User: A phenylalanine on a helix near the target's C terminus sits against the first helix of my 63-residue minibinder. The target is citrate lyase holo-[acyl-carrier protein] synthase from Bacillota, possibly just one domain of it.

Target: MNGFSMAKLLDDKEERYKKQTEMIVLNKLPVISFTINKPGTEKNNEIIKNIFASGLKEIESVLSVNNIEIMDRYCSSDGLSGPIIILSINFNPNKIKEWMVDIENNHPIGRLLDIDVIDEQRGHISRINLGFEARKCLICNDYAKICSRSQRHDMGDVLKKFYNICFLYIEKQQEKT

Starting binder: QSRALIQRILRFIIRLAKNGDKALAKDIVKVLIFFIEYDDDDGSSSSSSSSLDYYLYYFSDSQ

Computed backbone of the complex, before any changes:
């Protein structure tokens, strides 16, 4: 086990949570907190940056189509925990969460995106509390949390599936341009 | 068979390099090598899935 690398990843996660809280308190608005749900130890590379940029573009498009202004933003692109962005949004946090769940469920790379909505009063807005199903495993038809906690799938199979989704998407986007 | 997928990824890598996307092409080369090496290993004796790798996956899916 690489204790130094793990300690840095935990530090990055703590800094993200502190930044989320700071922005909520400063702006008095809910936030969208977005990163890539990358399995394994390598959380950041050019493939991940490409997928992140595409996910962010979709989030911004949904907000723009609904005439929702981004009031503040914080982005960190080079950490060991991968790229992150935090957006302050002046709109109903439950409705924001509904739109983000739709991206995660229906966009071609949506299964790779981790899009949280956090509100001062409500905390992290839960899919389940809004009547949506929990996230599904990349490999099988069970819920992702159950599969990961029981170690049901070999990490190599998870990584292979993850990267195959990335490759097919990036290849298709390059054909458009 | 995985041979067709490997050839498709190779053609895409070459296209990316020709178009000036060399950093992205380099990381896709690393993924291709992973695909080749993983497919050659017996899944029952695999060391690519470890307690450390699983713990980090679980940690990032803590939502």
């Amino acid at each position: 086990m690489n204790g130094f690398s793990m300690a840095k990843l935990l530090d990055d996660k703590e800094e993200r949570y502190k930044k989320q809280t700071e922005m909520i308190v400063l702006n008095k608005l809910p936030v969208i907190s977005f990163t890539i749900n990358k399995p394994g130890t390598e959380k950041n590379n050019e493939i991940i940056k490409n997928i992140f940029a595409s996910g962010l573009k979709e989030i911004e498009s949904v907000l723009s189509v609904n005439n929702i202004e981004i009031m503040d933003r914080y982005c960190s692109s080079d950490g060991l925990s991968g790229p992150i962005i935090i957006l302050s949004i002046n709109f109903n946090p439950n409705k924001i969460k509904e739109w983000m769940v739709d991206i995660e469920n229906n966009h071609p790379i949506g299964r790779l995106l981790d899009i949280d909505v956090i509100d001062e009063q409500r905390g992290h807005i839960s899919r389940i509390n809004l009547g949506f199903e929990a996230r599904k495993c990349l490999i099988c038809n069970d819920y992702a949390k159950i599969c990961s906690r029981s170690q049901r799938h070999d990490m190599g199979d998870v990584l292979k599936k993850f990267y195959n989704i990335c490759f097919l998407y990036i290849e298709k986007q390059q054909e458009k341009t | 068979q995985s041979r067709a997928l490997i050839q498709r990824i190779l053609r895409f890598i070459i296209r990316l390099a020709k178009n000036g996307d060399k950093a992205l092409a380099k990381d896709i080369v690393k993924v291709l090598i992973f695909f080749i090496e993983y497919d050659d290993d017996d899944g029952s004796s695999s060391s690519s899935s470890s307690s450390l790798d699983y713990y980090l996956y679980y940690f990032s899916d803590s939502q």

How do they fit together?

Expert: That residue is target F167, met by R8, I9 and F12 of binder helix 1. Helix 2 spans target E46, I47 and the stretch from D154 to Y163, while helix 3 reaches target M6, K13 and S148. Every structure and effect on binding described here comes from computation, not experiment.

User: What does V31I+S62E+Q63S do to the binder?

Expert: It is computed to be unfavorable. Binder V31 in helix 2 originally rests on target Y163, and the backbone of Q63 hydrogen-bonds to target K145, while S62 has no steady partner. The variant cannot be placed reliably, so the cause is unclear.

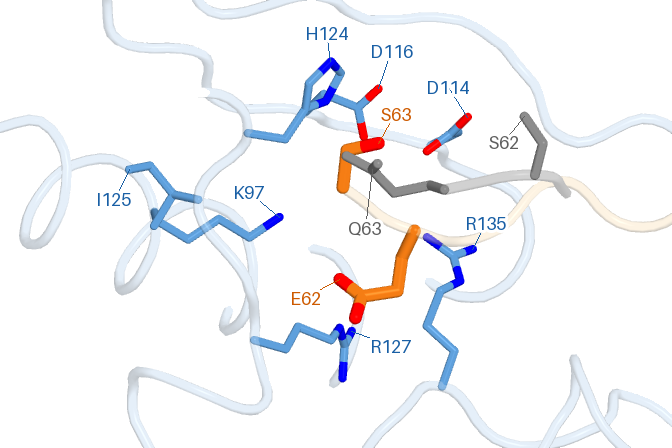
Q63S and S62E are overlaid on the earlier pose near target D114, D116 and R135, with old side chains gray, new ones orange and target residues blue. Dashes in these pictures mark polar contacts in a single prediction; the text counts only contacts that most of the models share.

User: And L16P+S48V+D61A?

Expert: That gives a large predicted loss, with no dependable pose. Binder L16 lies against target Q174, whereas loop residues S48 and D61 only graze the target. Proline may disrupt helix 1, though its effect is not isolated.

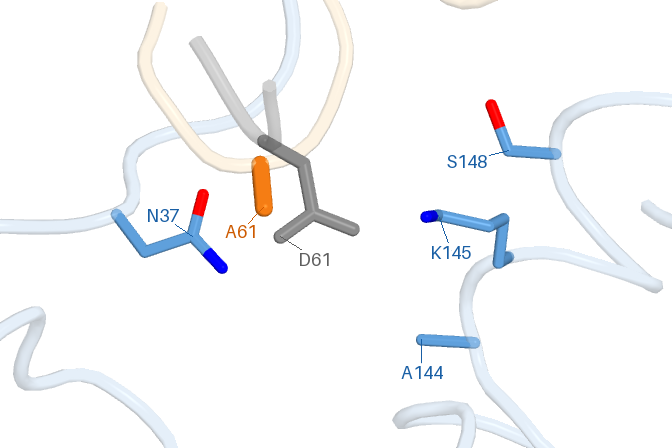
D61A is shown with target N37, A144, K145 and S148.

User: How about L52Q+Y54L+Y58L in helix 3?

Expert: This is a much poorer predicted binder. Originally, binder L52 meets target M6, and both tyrosines lie against target S148. Removing a hydrophobic side chain and two rings may loosen that packing, but the new arrangement is too uncertain to tell.

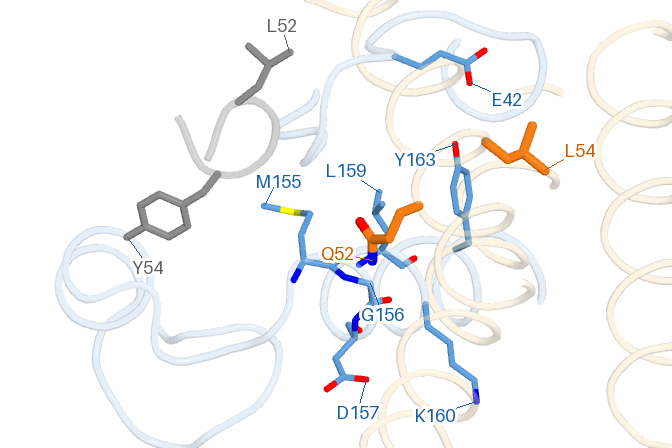
Y54L and L52Q are overlaid on the earlier pose, with target E42, M155, L159 and Y163.

User: What happens with R15K+Y38N?

Expert: The pair brings a predicted loss, so the start remains the working design. There, binder R15 forms a salt bridge with target E171, and binder Y38 hydrogen-bonds to target D154 and D157. Asparagine may be too short to reach those acids, although no trustworthy pose confirms it.

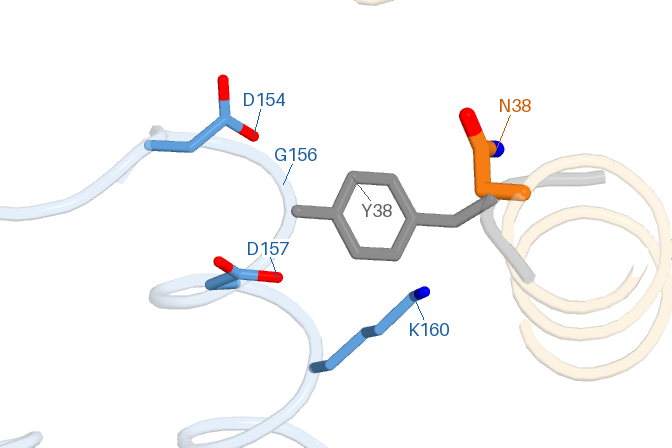
Y38N appears beside target D154, G156, D157 and K160.

User: What about I9M+F12L+R15K in helix 1?

Expert: This is a large predicted gain and becomes the working design. Binder M9 keeps the contact with target F167, and L12 covers target F167, I170 and E171 as the phenylalanine does, without reaching Q174. Position 15 trades its salt bridge for packing against target Q174 and a hydrogen bond to that residue's backbone.

Elsewhere, binder S2 and L5 pick up target K160, while F34 and Y38 shed some packing. Flexible aliphatic side chains may seat the helix better around the target's ring, but the three replacements share the credit.

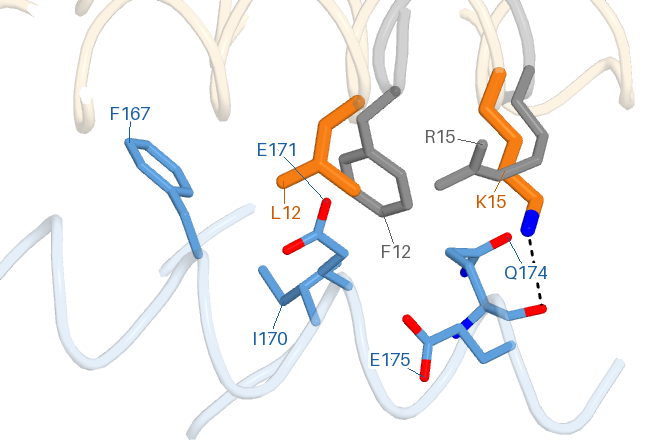
F12L and R15K are shown with target F167, I170, E171 and Q174.

User: How does I28M+D53S fare?

Expert: It is a better predicted binder, and both replacements carry forward. In helix 2, binder I28 touches target I47 and F167, whereas M28 here touches only I47. In helix 3, D53 rests on target G40, which S53 merely brushes. Binder L24 gains target I170, but the recent S2 and L5 contacts disappear, so the contacts offer no clear explanation.

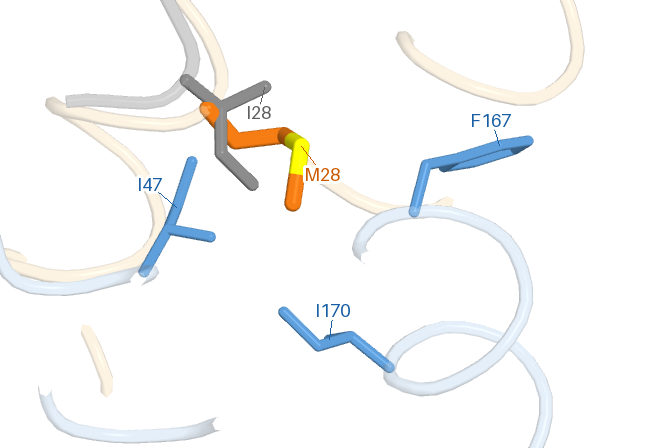
I28M appears with target I47, F167 and I170.

User: And A23G+Y38Q+Y58N?

Expert: The combination is computed to be favorable and becomes the working design. Binder Q38 keeps the tyrosine's packing against target G156 and a hydrogen bond to D157, while giving up D154. G23 and N58 retain only glancing contact with target E46 and S148, respectively. Glutamine seems sufficient for the polar role at 38, but these thinner contacts do not explain the gain.

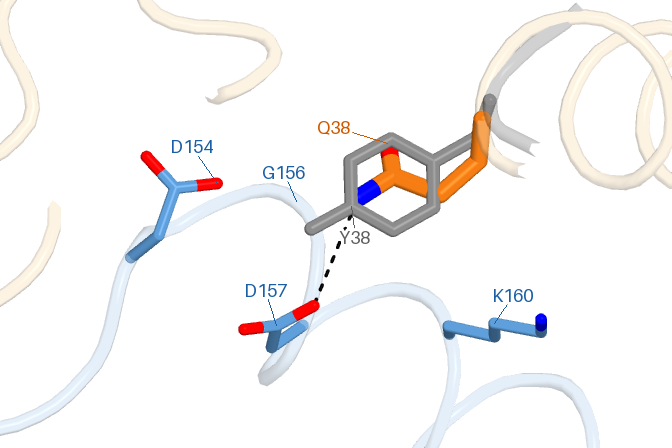
Y38Q is shown near target D154, G156, D157 and K160.

User: What does D21Q+Q38N+S49K do?

Expert: Predicted binding is about the same, so the working design stays. Binder N38 exchanges target G156 and D157 for a backbone hydrogen bond with K160. The pose shifts, and binder D39 loses its salt bridge to that lysine. Loop positions 21 and 49 make little or no contact in either form.

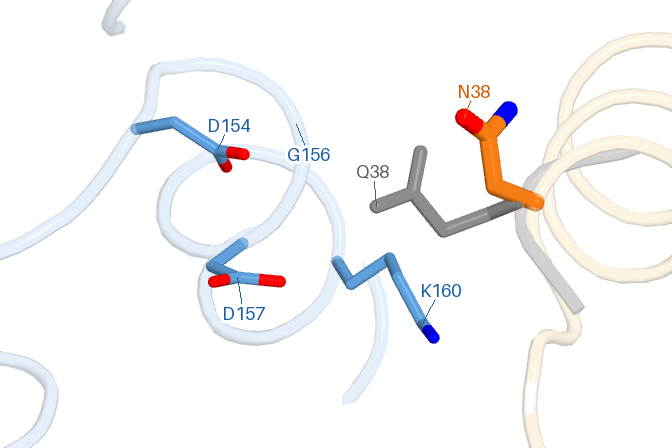
Q38N appears with target D154, G156, D157 and K160.

User: What about D21Q+D39A?

Expert: It is computed to be roughly neutral and is not kept. Binder Q21 still skims target Q174, and alanine at 39 removes the salt bridge to target K160. That bridge may be dispensable, or offset by new contacts from binder F59 and S60 to target R135 and D116.

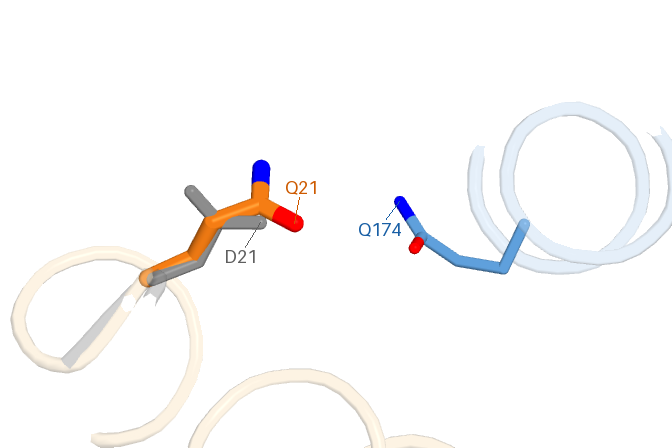
D21Q is shown beside target Q174.

User: How does R8I+D27W+F34T compare?

Expert: It is computed to be strongly unfavorable, and the binder adopts a different pose. Binder position 8 leaves target F167 and its salt bridge with E171 for E46 and I47. Position 27 moves the opposite way, putting tryptophan against target Y163 and F167. T34 loses the phenylalanine's packing on target G156, L159 and K160. Changing three anchors together probably undoes the original fit.

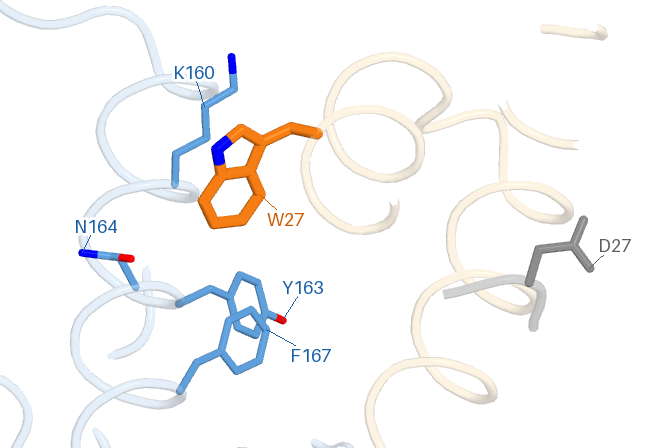
D27W is shown with target K160, Y163, N164 and F167, with the old binder overlaid on the new pose.

User: And N19R+D40K?

Expert: There is little predicted change, and neither is adopted. Binder R19 preserves the asparagine's hydrogen bond to target Q174 and also reaches T177, while position 40 has no steady partner either way. An added contact need not improve a design.

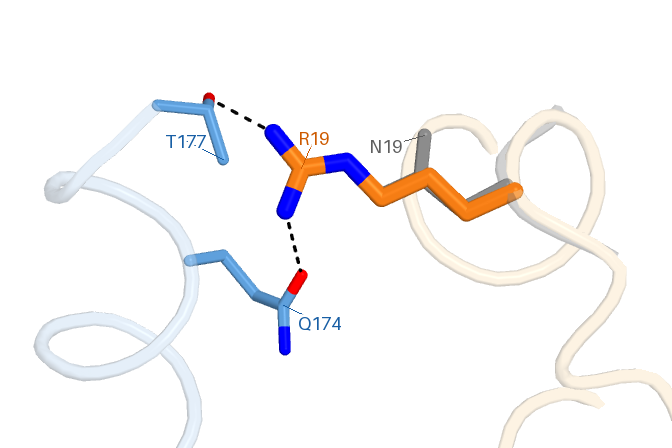
N19R appears with target Q174 and T177.

User: What happens with K15Q+Q38N+S45N?

Expert: The result is a predicted loss. Binder Q15 still lies against target Q174 but lacks the lysine's hydrogen bond to its backbone. N38 loses target G156 and D157, and loop position 45 stays unengaged. The two missing hydrogen bonds plausibly outweigh new packing between binder L16 and target I170.

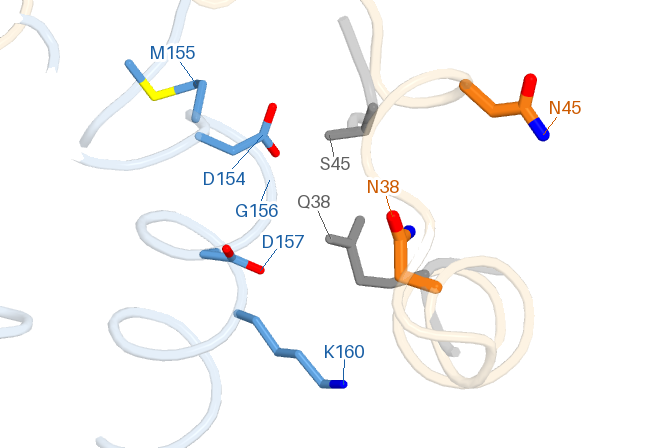
Q38N and S45N are shown with target D154, G156, D157 and K160.

User: How about D21M+S60A+S62D?

Expert: This is a comparable predicted binder, so the working design stands. In a shifted pose, binder M21 settles against target Q174 and L16 gains target I170. Meanwhile, position 60 loses its faint contacts and position 62 its hydrogen bond to target D116. These changes may cancel.

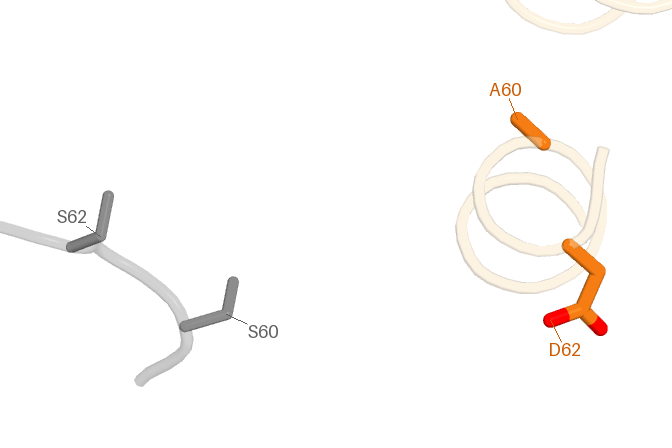
S62D and S60A are shown with the old binder overlaid on the new pose and no target residue close enough to draw.

User: And F35T+Y54S+S62N?

Expert: Computed binding hardly changes, and nothing carries forward. Binder T35 gives up the ring's packing against target K160, Y163 and N164, while S54 loses only marginal contacts. Position 62 switches its hydrogen bond from target D116 to D114. The pose shifts, and new helix 3 packing from binder L52 and Y55 may compensate.

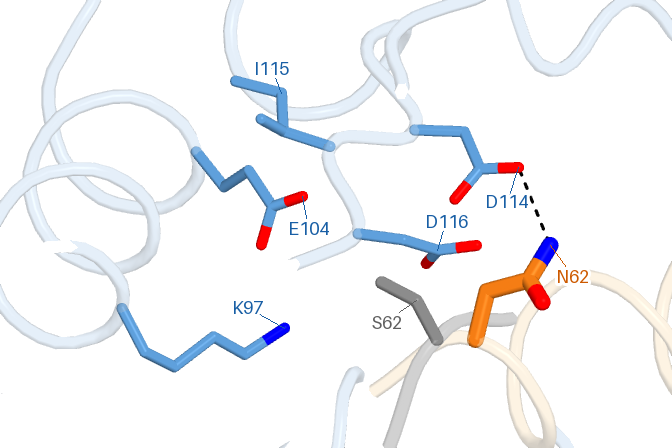
S62N appears near target K97, D114 and D116.

User: What does K15Q+N19H+N58W do?

Expert: It produces a large predicted loss. Binder Q15 and H19 both keep hydrogen bonds to target Q174. Where N58 only grazes target S148, W58 lies against it and C137, adding a backbone hydrogen bond to target N37. The contacts look richer and do not account for the outcome.

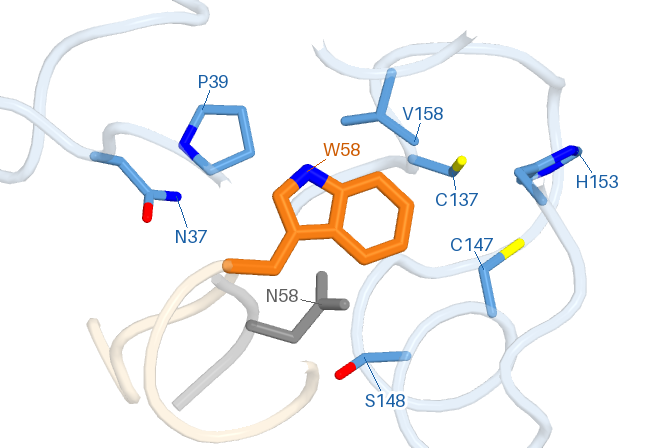
N58W is shown among target N37, P39, C137 and S148.

User: What about K15A+F34M+L52I?

Expert: That is a far poorer predicted binder. Binder A15 cannot make the lysine's hydrogen bond to target Q174. M34 keeps target L159 but trades G156 and K160 for Y163, and binder Q38 loses its bond to target D157. I52 retains target M6 and adds F4, yet the gains along helix 3 apparently cannot cover the losses on the other helices.

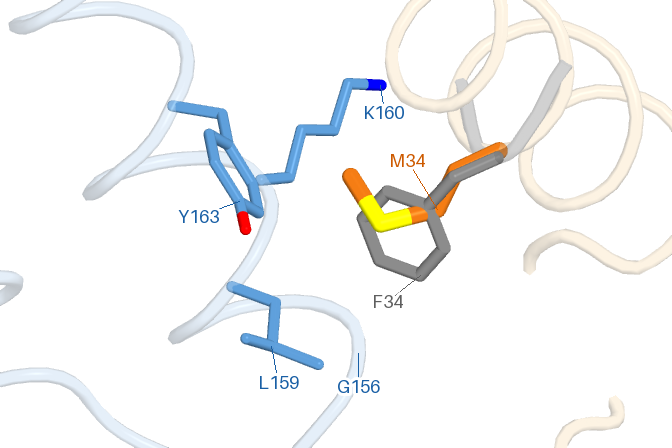
F34M appears with target G156, L159, K160 and Y163.

User: How does N19I+F59D fare?

Expert: The pair is computed to be highly unfavorable. Binder I19 has no polar side chain to hydrogen-bond with target Q174. In helix 3, D59 replaces aromatic packing against target K13 with a salt bridge. That charge pair may be a poor substitute for covering the lysine's hydrocarbon stem, though either replacement could be responsible.

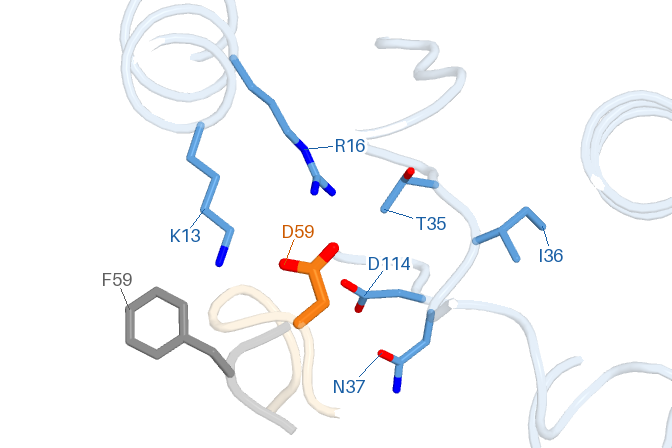
F59D is shown near target K13, R16, N37 and D114.

User: And L5G+D27V+S50R?

Expert: A predicted loss follows, along with a shifted pose. Binder G5 loses the leucine's contact with target F167 and may weaken helix 1. V27 still meets target N45, E46 and I47 but cannot make the aspartate's hydrogen bond to the E46 backbone. Binder position 50 has no steady partner in either design.

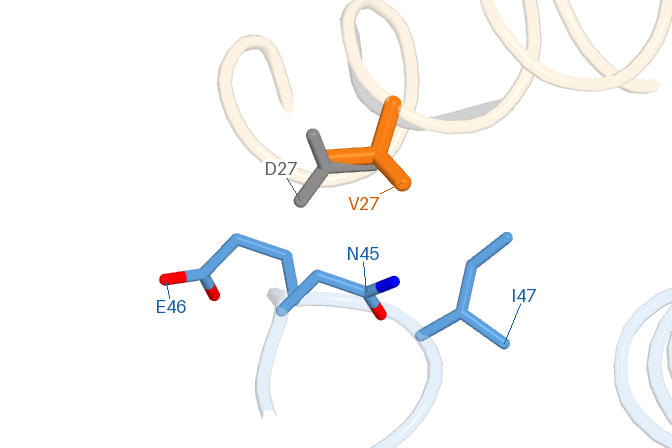
D27V appears beside target N45, E46 and I47.

User: What happens with V31M+F34M in helix 2?

Expert: It is a poorer predicted binder. Binder M31 extends from target Y163 to I47 and F167, while M34 again leaves target G156 and K160 for Y163. The pose shifts, suggesting that extra length at 31 or loss of the ring at 34 changes how the helix sits.

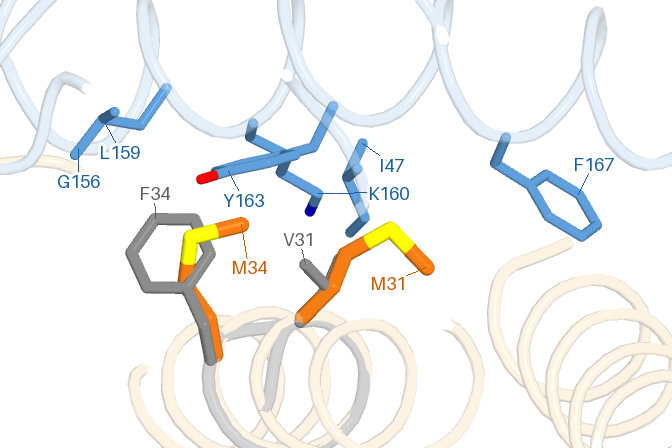
F34M and V31M are shown with target I47, L159, Y163 and F167.

User: Which design comes out best overall?

Expert: The working design carrying I9M+F12L+R15K+A23G+I28M+Y38Q+D53S+Y58N does. It is a far better predicted binder than the start, and its interface is modelled with confidence.

Final binder: QSRALIQRMLRLIIKLAKNGDKGLAKDMVKVLIFFIEQDDDDGSSSSSSSSLSYYLYNFSDSQ

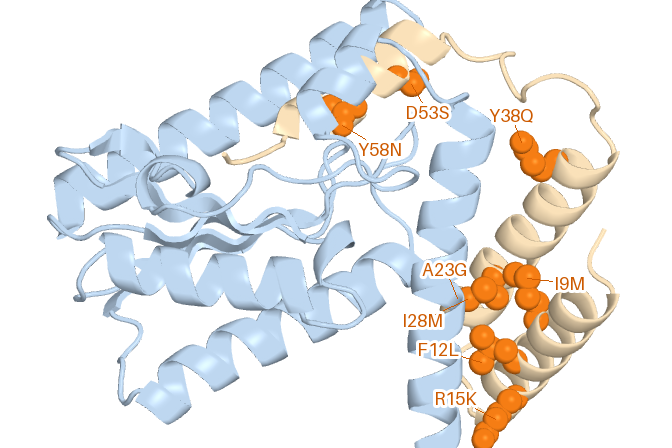
The whole final complex shows the target in pale blue and the binder in pale orange, with side chains that differ from the start as orange spheres.

User: So what does this target want from a binder?

Expert: The predictions favor aliphatic side chains around target F167, I170 and I47, supplied by binder L5, M9, L12, L24 and M28. They also favor a compact V31 against target Y163 and an aromatic F34 across target G156, L159 and K160. On helix 3, hydrophobic L52 and F59 cover target M6 and K13.

Around that packing, the favored polar side chains have the reach to meet specific partners: binder R8 to target E171, K15 and N19 to target Q174, D27 to the backbone of target E46, and Q38 to target D157. Binder positions 21, 35, 39, 40 and 62 tolerate some change.

Because replacements always come in groups, these preferences are inferences. The predictions argue against proline within helix 1, shortening K15, nonpolar residues at 19 or 27, removing the ring at 34 or 59, and tryptophan at 58, even when the new design makes additional contacts.